Minibinder design against a Thermoleophilia metallopeptidase family protein

The binder covered an exposed strand of the target, the loops at either end of it, and the neighbouring helices. The target was a metallopeptidase family protein from Thermoleophilia, possibly a single domain of it, and the binder had 63 residues. All structures and outcomes here were computed, and none was measured.

Target sequence: MPTQAEFEVLVGNAMDLVPEPFREALEEVAVVVEAYGPPHMGPLFGLYQGVPRTRPEGSGFGQLPPRITLYMHPMVDRFHDPGQLIEQIRITLLHELGHHLGMDEQQLEELGYG

Starting binder: MRPSRRYRARVRSPDGEPLTIFVTADPDASREEVERILRAIARALAAAAGWSEIDIEIEELDP

Here is the predicted structure of the unmutated complex.
């Protein structure tokens, strides 16, 4: 079972291999790893969130960038084979980057990120 | 290997532009469980944004 540091290396390797135009999206989107999802034993592998725009008066402007969270334990506990784990990390990352770029499910499936 | 299940939540408020959340979930997770989690996430994000009145729409996404 990988440590969080080891899992983060796998995520970094996946990020290094992201092709265009997805690579440009990485300049806009923070990618973070959390050991556990909400809830602690929950089933989420990944989460993309766009932060809301600030209110009309500009209060809260520029707070959080768009963010992808990858949940280590849900993936590691499901994918015991290292190749399957690496593949799940890749697909989850690229799928959520695709959502940031405005792609729908059909487009992502056609690219092999379904 | 069963494909992951995907969901979108749209969080709307008169206080700002809609927030969109996407999740990738374990294929064995029920829709009910994922929707409950998504509503909790959406409410937390809306609270952080200072939104007092929200509407949450959840859709399971299919290819």
């Amino acid at each position: 079972m990988p440590t969080q540091a080891e899992f983060e290396v796998l995520v970094g390797n996946a990020m290094d291999l992201v092709p265009e135009p997805f690579r440009e999206a990485l300049e806009e989107v923070a990618v973070v790893v959390e050991a556990y999802g909400p809830p602690h034993m929950g089933p989420l592998f990944g989460l993309y969130q766009g932060v809301p725009r600030t209110r009309p008066e500009g209060s809260g402007f520029g707070q959080l960038p768009p963010r992808i969270t990858l949940y280590m334990h849900p993936m590691v506990d499901r994918f015991h084979d290292p190749g399957q784990l690496i593949e799940q990390i890749r697909i989850t990352l690229l799928h959520e980057l695709g959502h940031h770029l405005g792609m729908d499910e059909q487009q992502l499936e056609e690219l092999g990120y379904g | 290997m069963r494909p992951s299940r995907r969901y979108r939540a749209r969080v709307r408020s008169p206080d700002g532009e809609p927030l969109t959340i996407f999740v990738t979930a374990d294929p064995d997770a029920s829709r009910e469980e994922v929707e409950r989690i998504l509503r909790a996430i959406a409410r937390a994000l809306a609270a952080a944004a200072g939104w007092s009145e929200i509407d949450i729409e959840i859709e399971e996404l299919d290819p």

At the start, the binder's second strand paired with target Phe45, Gly46, Tyr48 and Gly50 through backbone hydrogen bonds. The loop after it reached target Arg78, and the binder's helix lay over target Pro38, Pro39, Pro43 and Leu44. Each trial changed the best binder so far, called the parent, and was compared with it.

Trial 1. For L19I+E33D, predicted binding to the target was level with the parent's. On the second strand, Ile19 only grazed target Gly50, where leucine had rested. In the helix, the shorter Asp33 no longer reached target Pro43, and binder Ile21 also left target Leu47. These losses apparently cost little, but the parent stayed.

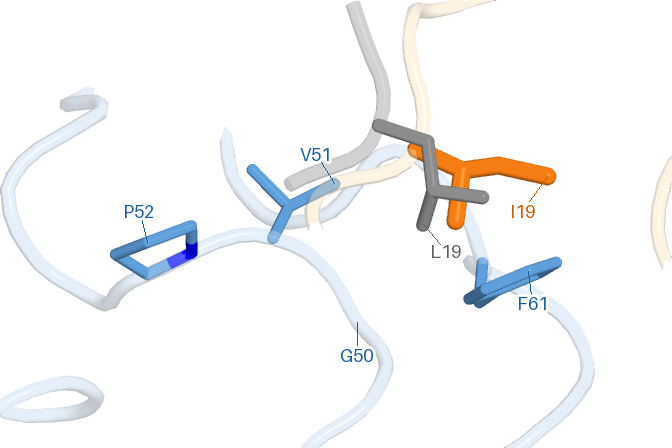
L19I beside target Gly50, Val51, Pro52 and Phe61, with the old side chain gray, the new one orange and target residues blue. Only one of the repeated predictions is pictured each time, with dashes for its possible hydrogen bonds; the discussion ignores those that don't recur across predictions.

Trial 2. The D15Y+I37N+L61F variant was predicted to bind far less strongly than the parent, and was dropped. The binder took a different pose. Helix residue Asn37 lost isoleucine's contacts with target Pro39, Pro43 and Leu44, a nonpolar patch that plausibly suited an amide poorly. Loop residue Tyr15 made no lasting contact, and Phe61, on the third strand, moved from target Glu105 to Val9.

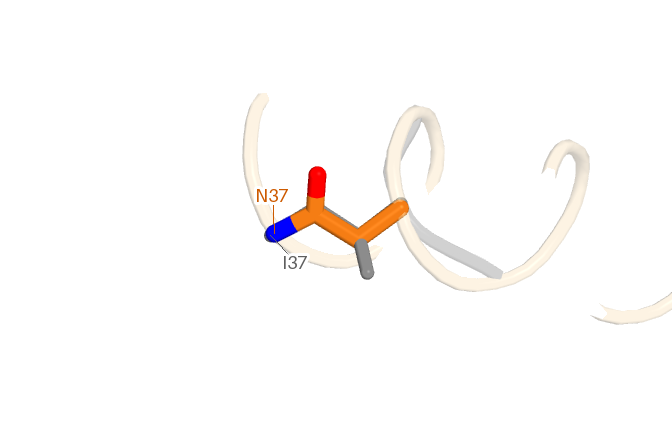
I37N, with the old binder laid onto the new pose and no target residue close enough to draw.

Trial 3. T24E+A25W was expected to leave affinity about intact, and the parent stayed. The pose nevertheless changed. Thr24 had paired with the target strand and hydrogen-bonded to target Glu96, whereas Glu24 lay against target Met15 and Leu26, near the like-charged Asp16. Trp25 brushed target Glu27 and Pro65. The tie therefore said little about how either residue would fit the original site.

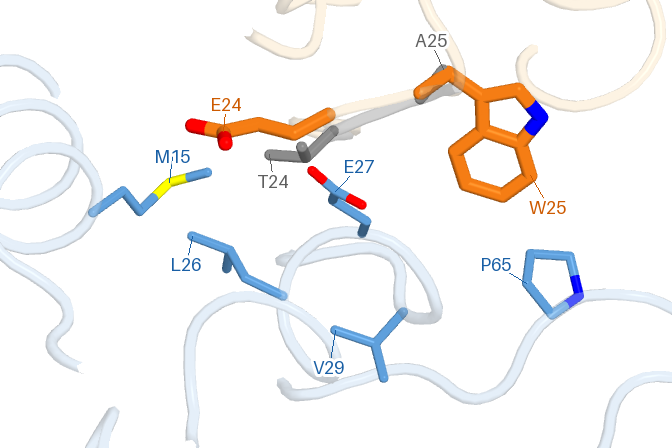
T24E+A25W near target Met15, Leu26, Glu27 and Pro65, with the old binder laid onto the new pose.

Trial 4. Predicted binding of R6G+L19F+E33D fell far below the parent's, and the changes were discarded. On the first strand, Arg6 had lain against target His95 and hydrogen-bonded to the backbone of Gly114; glycine did neither. Phe19 shifted from target Gly50 to Leu64, and Asp33 again let go of target Pro43. Removing the side chain at position 6 may have cost both contact and strand stability, though it was not tested alone.

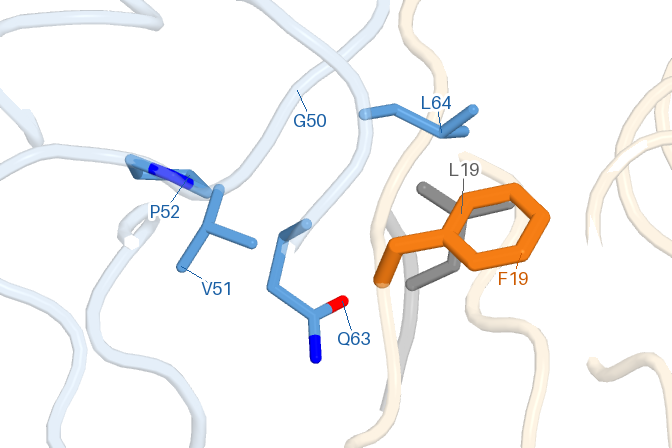
L19F with target Gly50, Val51, Pro52, Gln63 and Leu64.

Trial 5. In the model, R6Q+L19T+D62N bound about as strongly as the parent, which stayed. Gln6 lost the bond to target Gly114 but still met His95 and added Glu105, suggesting that a long neutral side chain could stand in for arginine. Thr19 hydrogen-bonded to the backbone of target Gly60 and touched Phe61. Near the binder's end, Asn62 remained marginal to the interface.

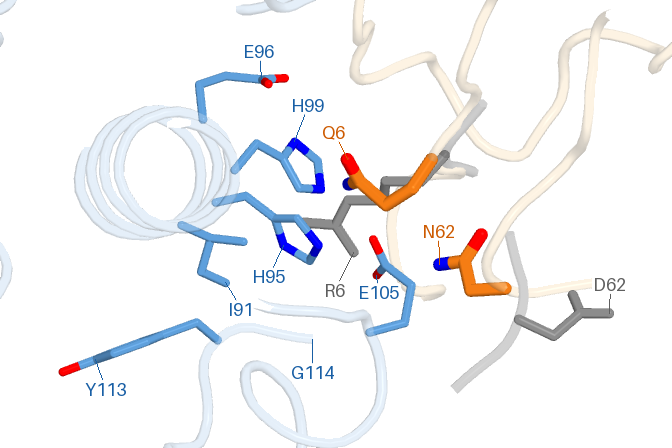
R6Q+D62N with target residues including His95, Glu105 and Gly114.

Trial 6. P3V+L19F+V23A was expected to raise affinity, and became the parent. In the opening loop, Val3 reached target Phe79, giving a nonpolar contact that proline had lacked. Phe19 moved from target Gly50 to Leu64. On the pairing strand, Ala23 only skimmed target Leu44 and Leu47, which valine had pressed against, while binder Ile41 gained contact with Leu47. The smaller residue may have let the helix settle closer, but no change was isolated.

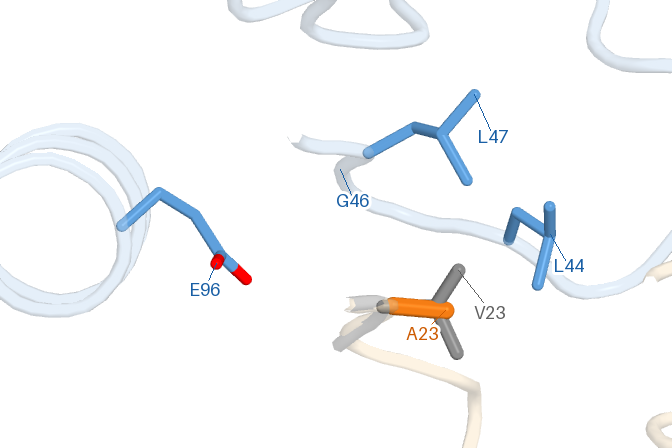
V23A beside target Leu44, Gly46, Leu47 and Glu96.

Trial 7. For F19M+D26E+D28A, the prediction was a loss of binding relative to the parent, which stayed. Binder loop residues Asp26 and Asp28 had formed salt bridges with target Arg78, and neither replacement did so. Binder Pro27 also came away from target Phe45 and Arg78, while Met19 touched target Val51 instead of Leu64. The loop's overall loss of grip on Arg78 was a likely contributor.

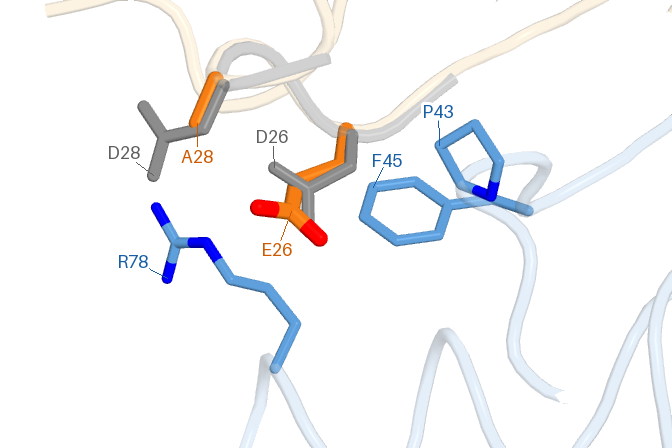
D26E+D28A with target Pro43, Phe45 and Arg78.

Trial 8. The A23G+A29L variant appeared in the model to bind far more weakly than the parent, and was dropped. The pose changed, and neither new residue held a target contact. Glycine may have loosened the pairing strand, or leucine may have been too bulky for the loop position where Ala29 had met target Pro43.

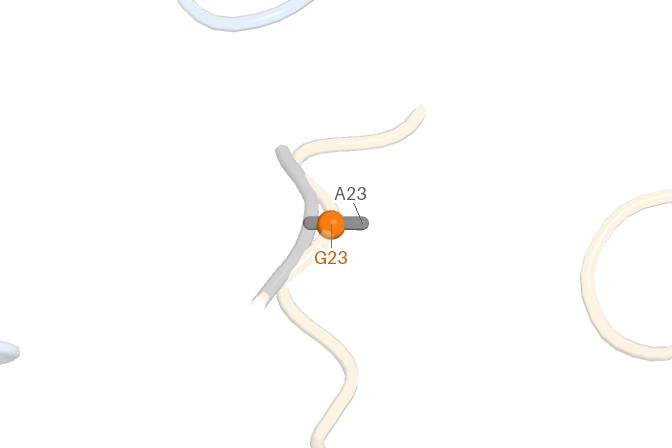
A23G, with the old binder laid onto the new pose and no target residue near enough to show.

Trial 9. F22Y+D26N was expected to improve affinity, and became the parent. Tyr22 kept phenylalanine's backbone bond to target Tyr48 and its packing against Tyr48 and His99. Asn26 stayed on target Pro43 and Phe45, exchanging the salt bridge to Arg78 for a hydrogen bond, so a charge was evidently unnecessary there. Binder Phe19 left target Leu64. These contacts did not explain the gain.

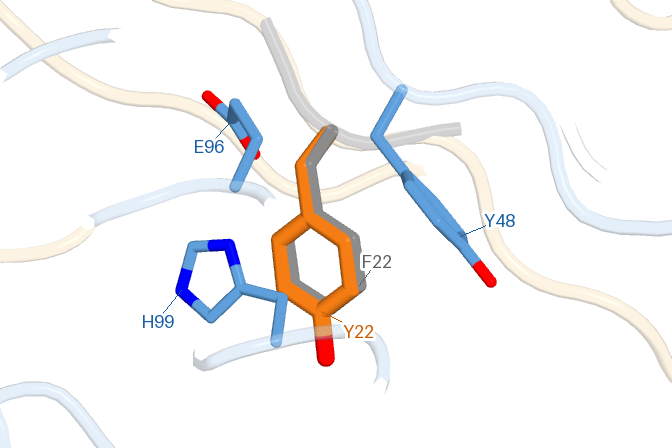
F22Y beside target Tyr48, Glu96 and His99.

Trial 10. Predicted binding of E17I+Y22L+L45A showed a large loss against the parent, which stayed. In the loop before the pairing strand, Ile17 touched target Ser59 and lost the backbone bond that Glu17 had made with target Arg53. In the helix, Ala45 fell short of target Gln49, which leucine had reached. Leu22 kept tyrosine's partners, though it may have covered their rings less well.

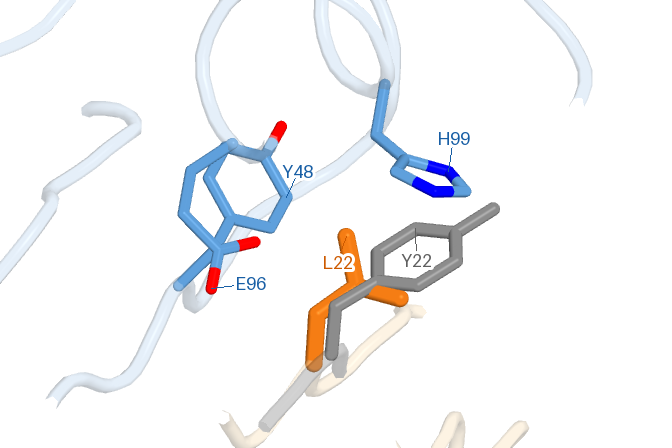
Y22L beside target Tyr48, Glu96 and His99.

Trial 11. A23Q+A29S+I41F was modelled as binding far less strongly than the parent, and was discarded. In a different pose, Gln23 hydrogen-bonded to the backbone of target Leu26 and Glu27, and Ser29 lost target Pro43. Helix residue Phe41 left target Pro38 and Leu47 for Ala30, Pro65 and Arg67. The larger side chains at 23 and 41 may have crowded the original site around target Leu47.

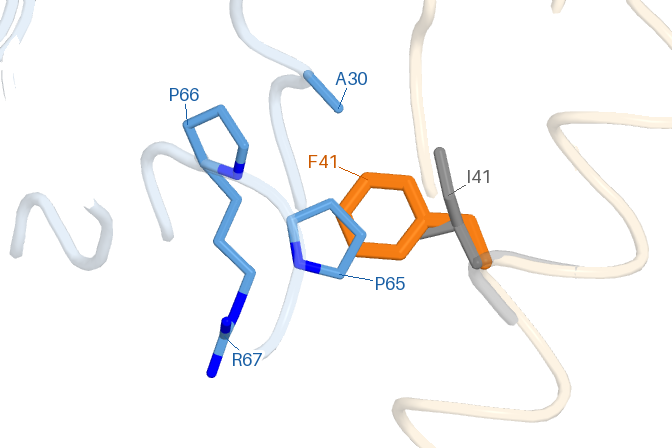
I41F near target Ala30, Pro65, Pro66 and Arg67, with the old binder laid onto the new pose.

Trial 12. V34T+L45Y+D62R was expected to lower affinity, so the parent stayed. Tyr45 kept leucine's contact with target Gln49, added a hydrogen bond to it and reached Leu47. Thr34 in the helix and Arg62 remained on the fringe, while binder Glu33 lost target Pro43. The contacts gave no clear cause for the decline.

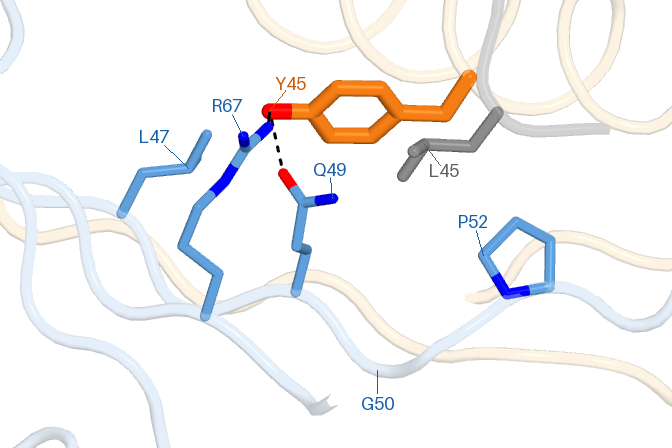
L45Y with target Leu47, Gln49, Gly50, Pro52 and Arg67.

Trial 13. For P18S+I37T, computed binding matched the parent's, and the parent stayed. Thr37 gave up target Pro39 but held Pro38, Pro43 and Leu44. Unlike asparagine, threonine kept a branched shape and a methyl group, which may have sufficed on this patch. Loop residue Ser18 brushed target Pro52, where proline had made no lasting contact.

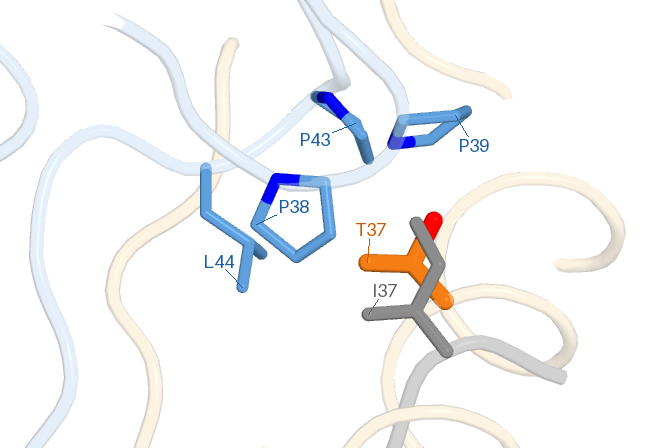
I37T against target Pro38, Pro39, Pro43 and Leu44.

Trial 14. The P14A+N26A+D62E variant was predicted to bind about as well as the parent, which stayed. Ala26 lost the hydrogen bond to target Arg78 but still lay against it and Phe45, and kept the backbone bond to Pro43. Backbone placement therefore seemed to matter more here than a polar side chain. Loop residues Ala14 and Glu62 only grazed the target, like their predecessors.

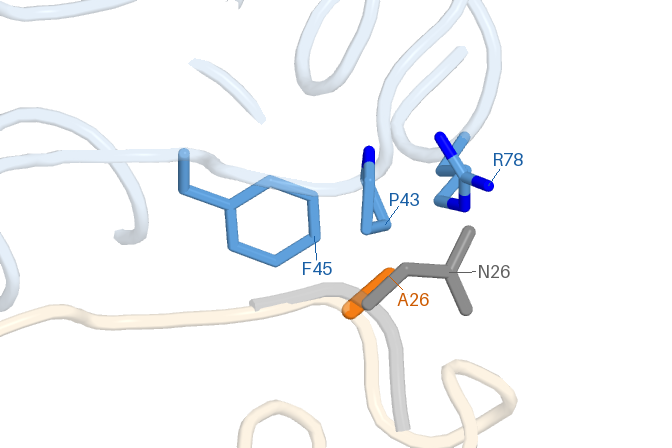
N26A with target Pro43, Phe45 and Arg78.

Trial 15. E33M+L61Y was expected to lower affinity sharply, and was dropped. Met33 met target Pro43 as glutamate had. Tyr61 kept leucine's contact with target Glu105 and added packing and a hydrogen bond to His99, so lost contacts did not explain the result. Trial 2 had also placed a ring at 61, hinting that one fitted poorly, although both trials carried other changes.

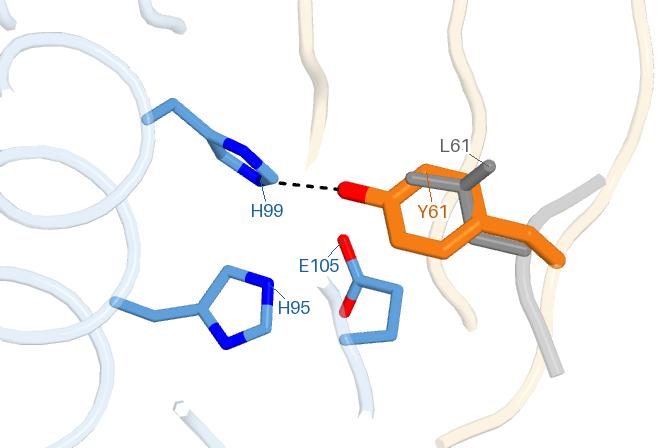
L61Y beside target His95, His99 and Glu105.

Trial 16. For E17D+I21F+I37V, predicted binding was far below the parent's, and the parent stayed. Asp17 lost the backbone bond to target Arg53. Phe21 extended from target Leu47 to Gln49, while binder Thr20 lost its backbone bond to target Gly50 and binder Leu45 left Gln49. Val37 made the same contacts as the tolerated threonine, so disturbed pairing at this end of the strand seemed the likelier cause.

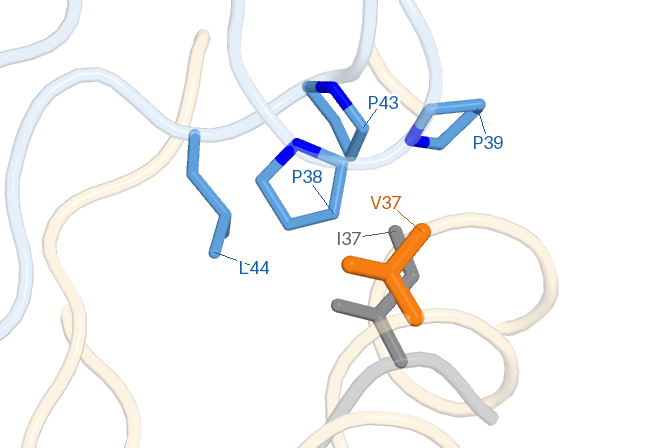
I37V against target Pro38, Pro39, Pro43 and Leu44.

Trial 17. In the model, I21V+D28Q+L61S bound less strongly than the parent, and was discarded. The smaller Val21 and Ser61 still touched target Leu47 and Glu105, respectively. Neutral Gln28 lost the salt bridge to target Arg78. Together with trial 7, this suggested that the charge at 28 was useful, though it was never removed alone.

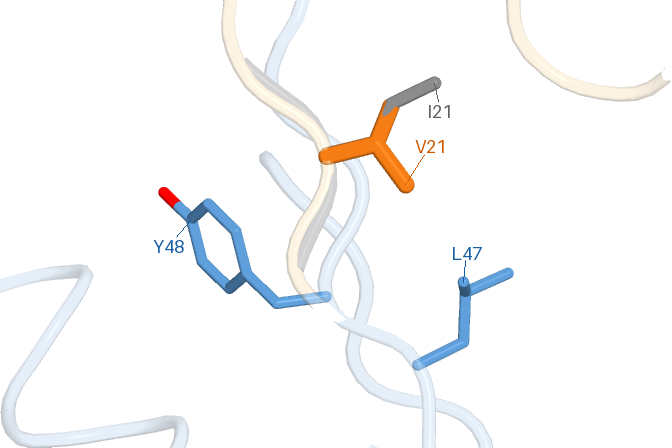
I21V beside target Leu47 and Tyr48.

The best design came from trial 9 and carried P3V+L19F+F22Y+V23A+D26N. It was predicted to bind far better than the starting binder, with a confidently modelled interface in which Phe19 lay over target Gly50, Val51 and Pro52.

Final binder: MRVSRRYRARVRSPDGEPFTIYATANPDASREEVERILRAIARALAAAAGWSEIDIEIEELDP

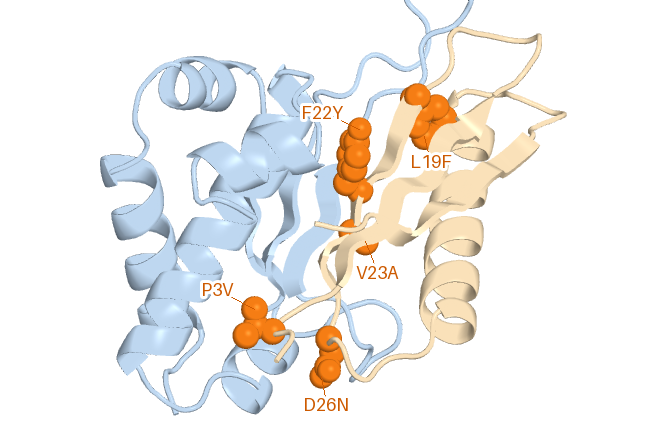
The final complex, with the target pale blue, the binder pale orange and side chains differing from the start as orange spheres.

The predictions favored a binder strand paired along target Phe45 to Gly50, with further backbone bonds to Pro43, Arg53 and Arg55. On that strand they favored aromatic residues at 19 and 22, the latter against target Tyr48 and His99, along with isoleucine at 21 and alanine at 23. Binder Thr24 supplied a hydrogen bond to target Glu96.

Around the strand, the predictions favored an acidic residue at binder position 28 for target Arg78, while 26 could be neutral. A long side chain at 6 suited target His95, and branched residues at 37 and 41 suited the nonpolar patch from target Pro38 to Leu47. Positions 14, 18 and 62 appeared tolerant.

The predictions disfavored variants with glycine at binder positions 6 or 23, glutamine at 23, asparagine at 37, rings at 21, 41 or 61, or a replacement for Glu17 or Ala29. Each came with other changes, so these cautions remained inferences. Added side-chain hydrogen bonds alone were no guide to better predicted binding.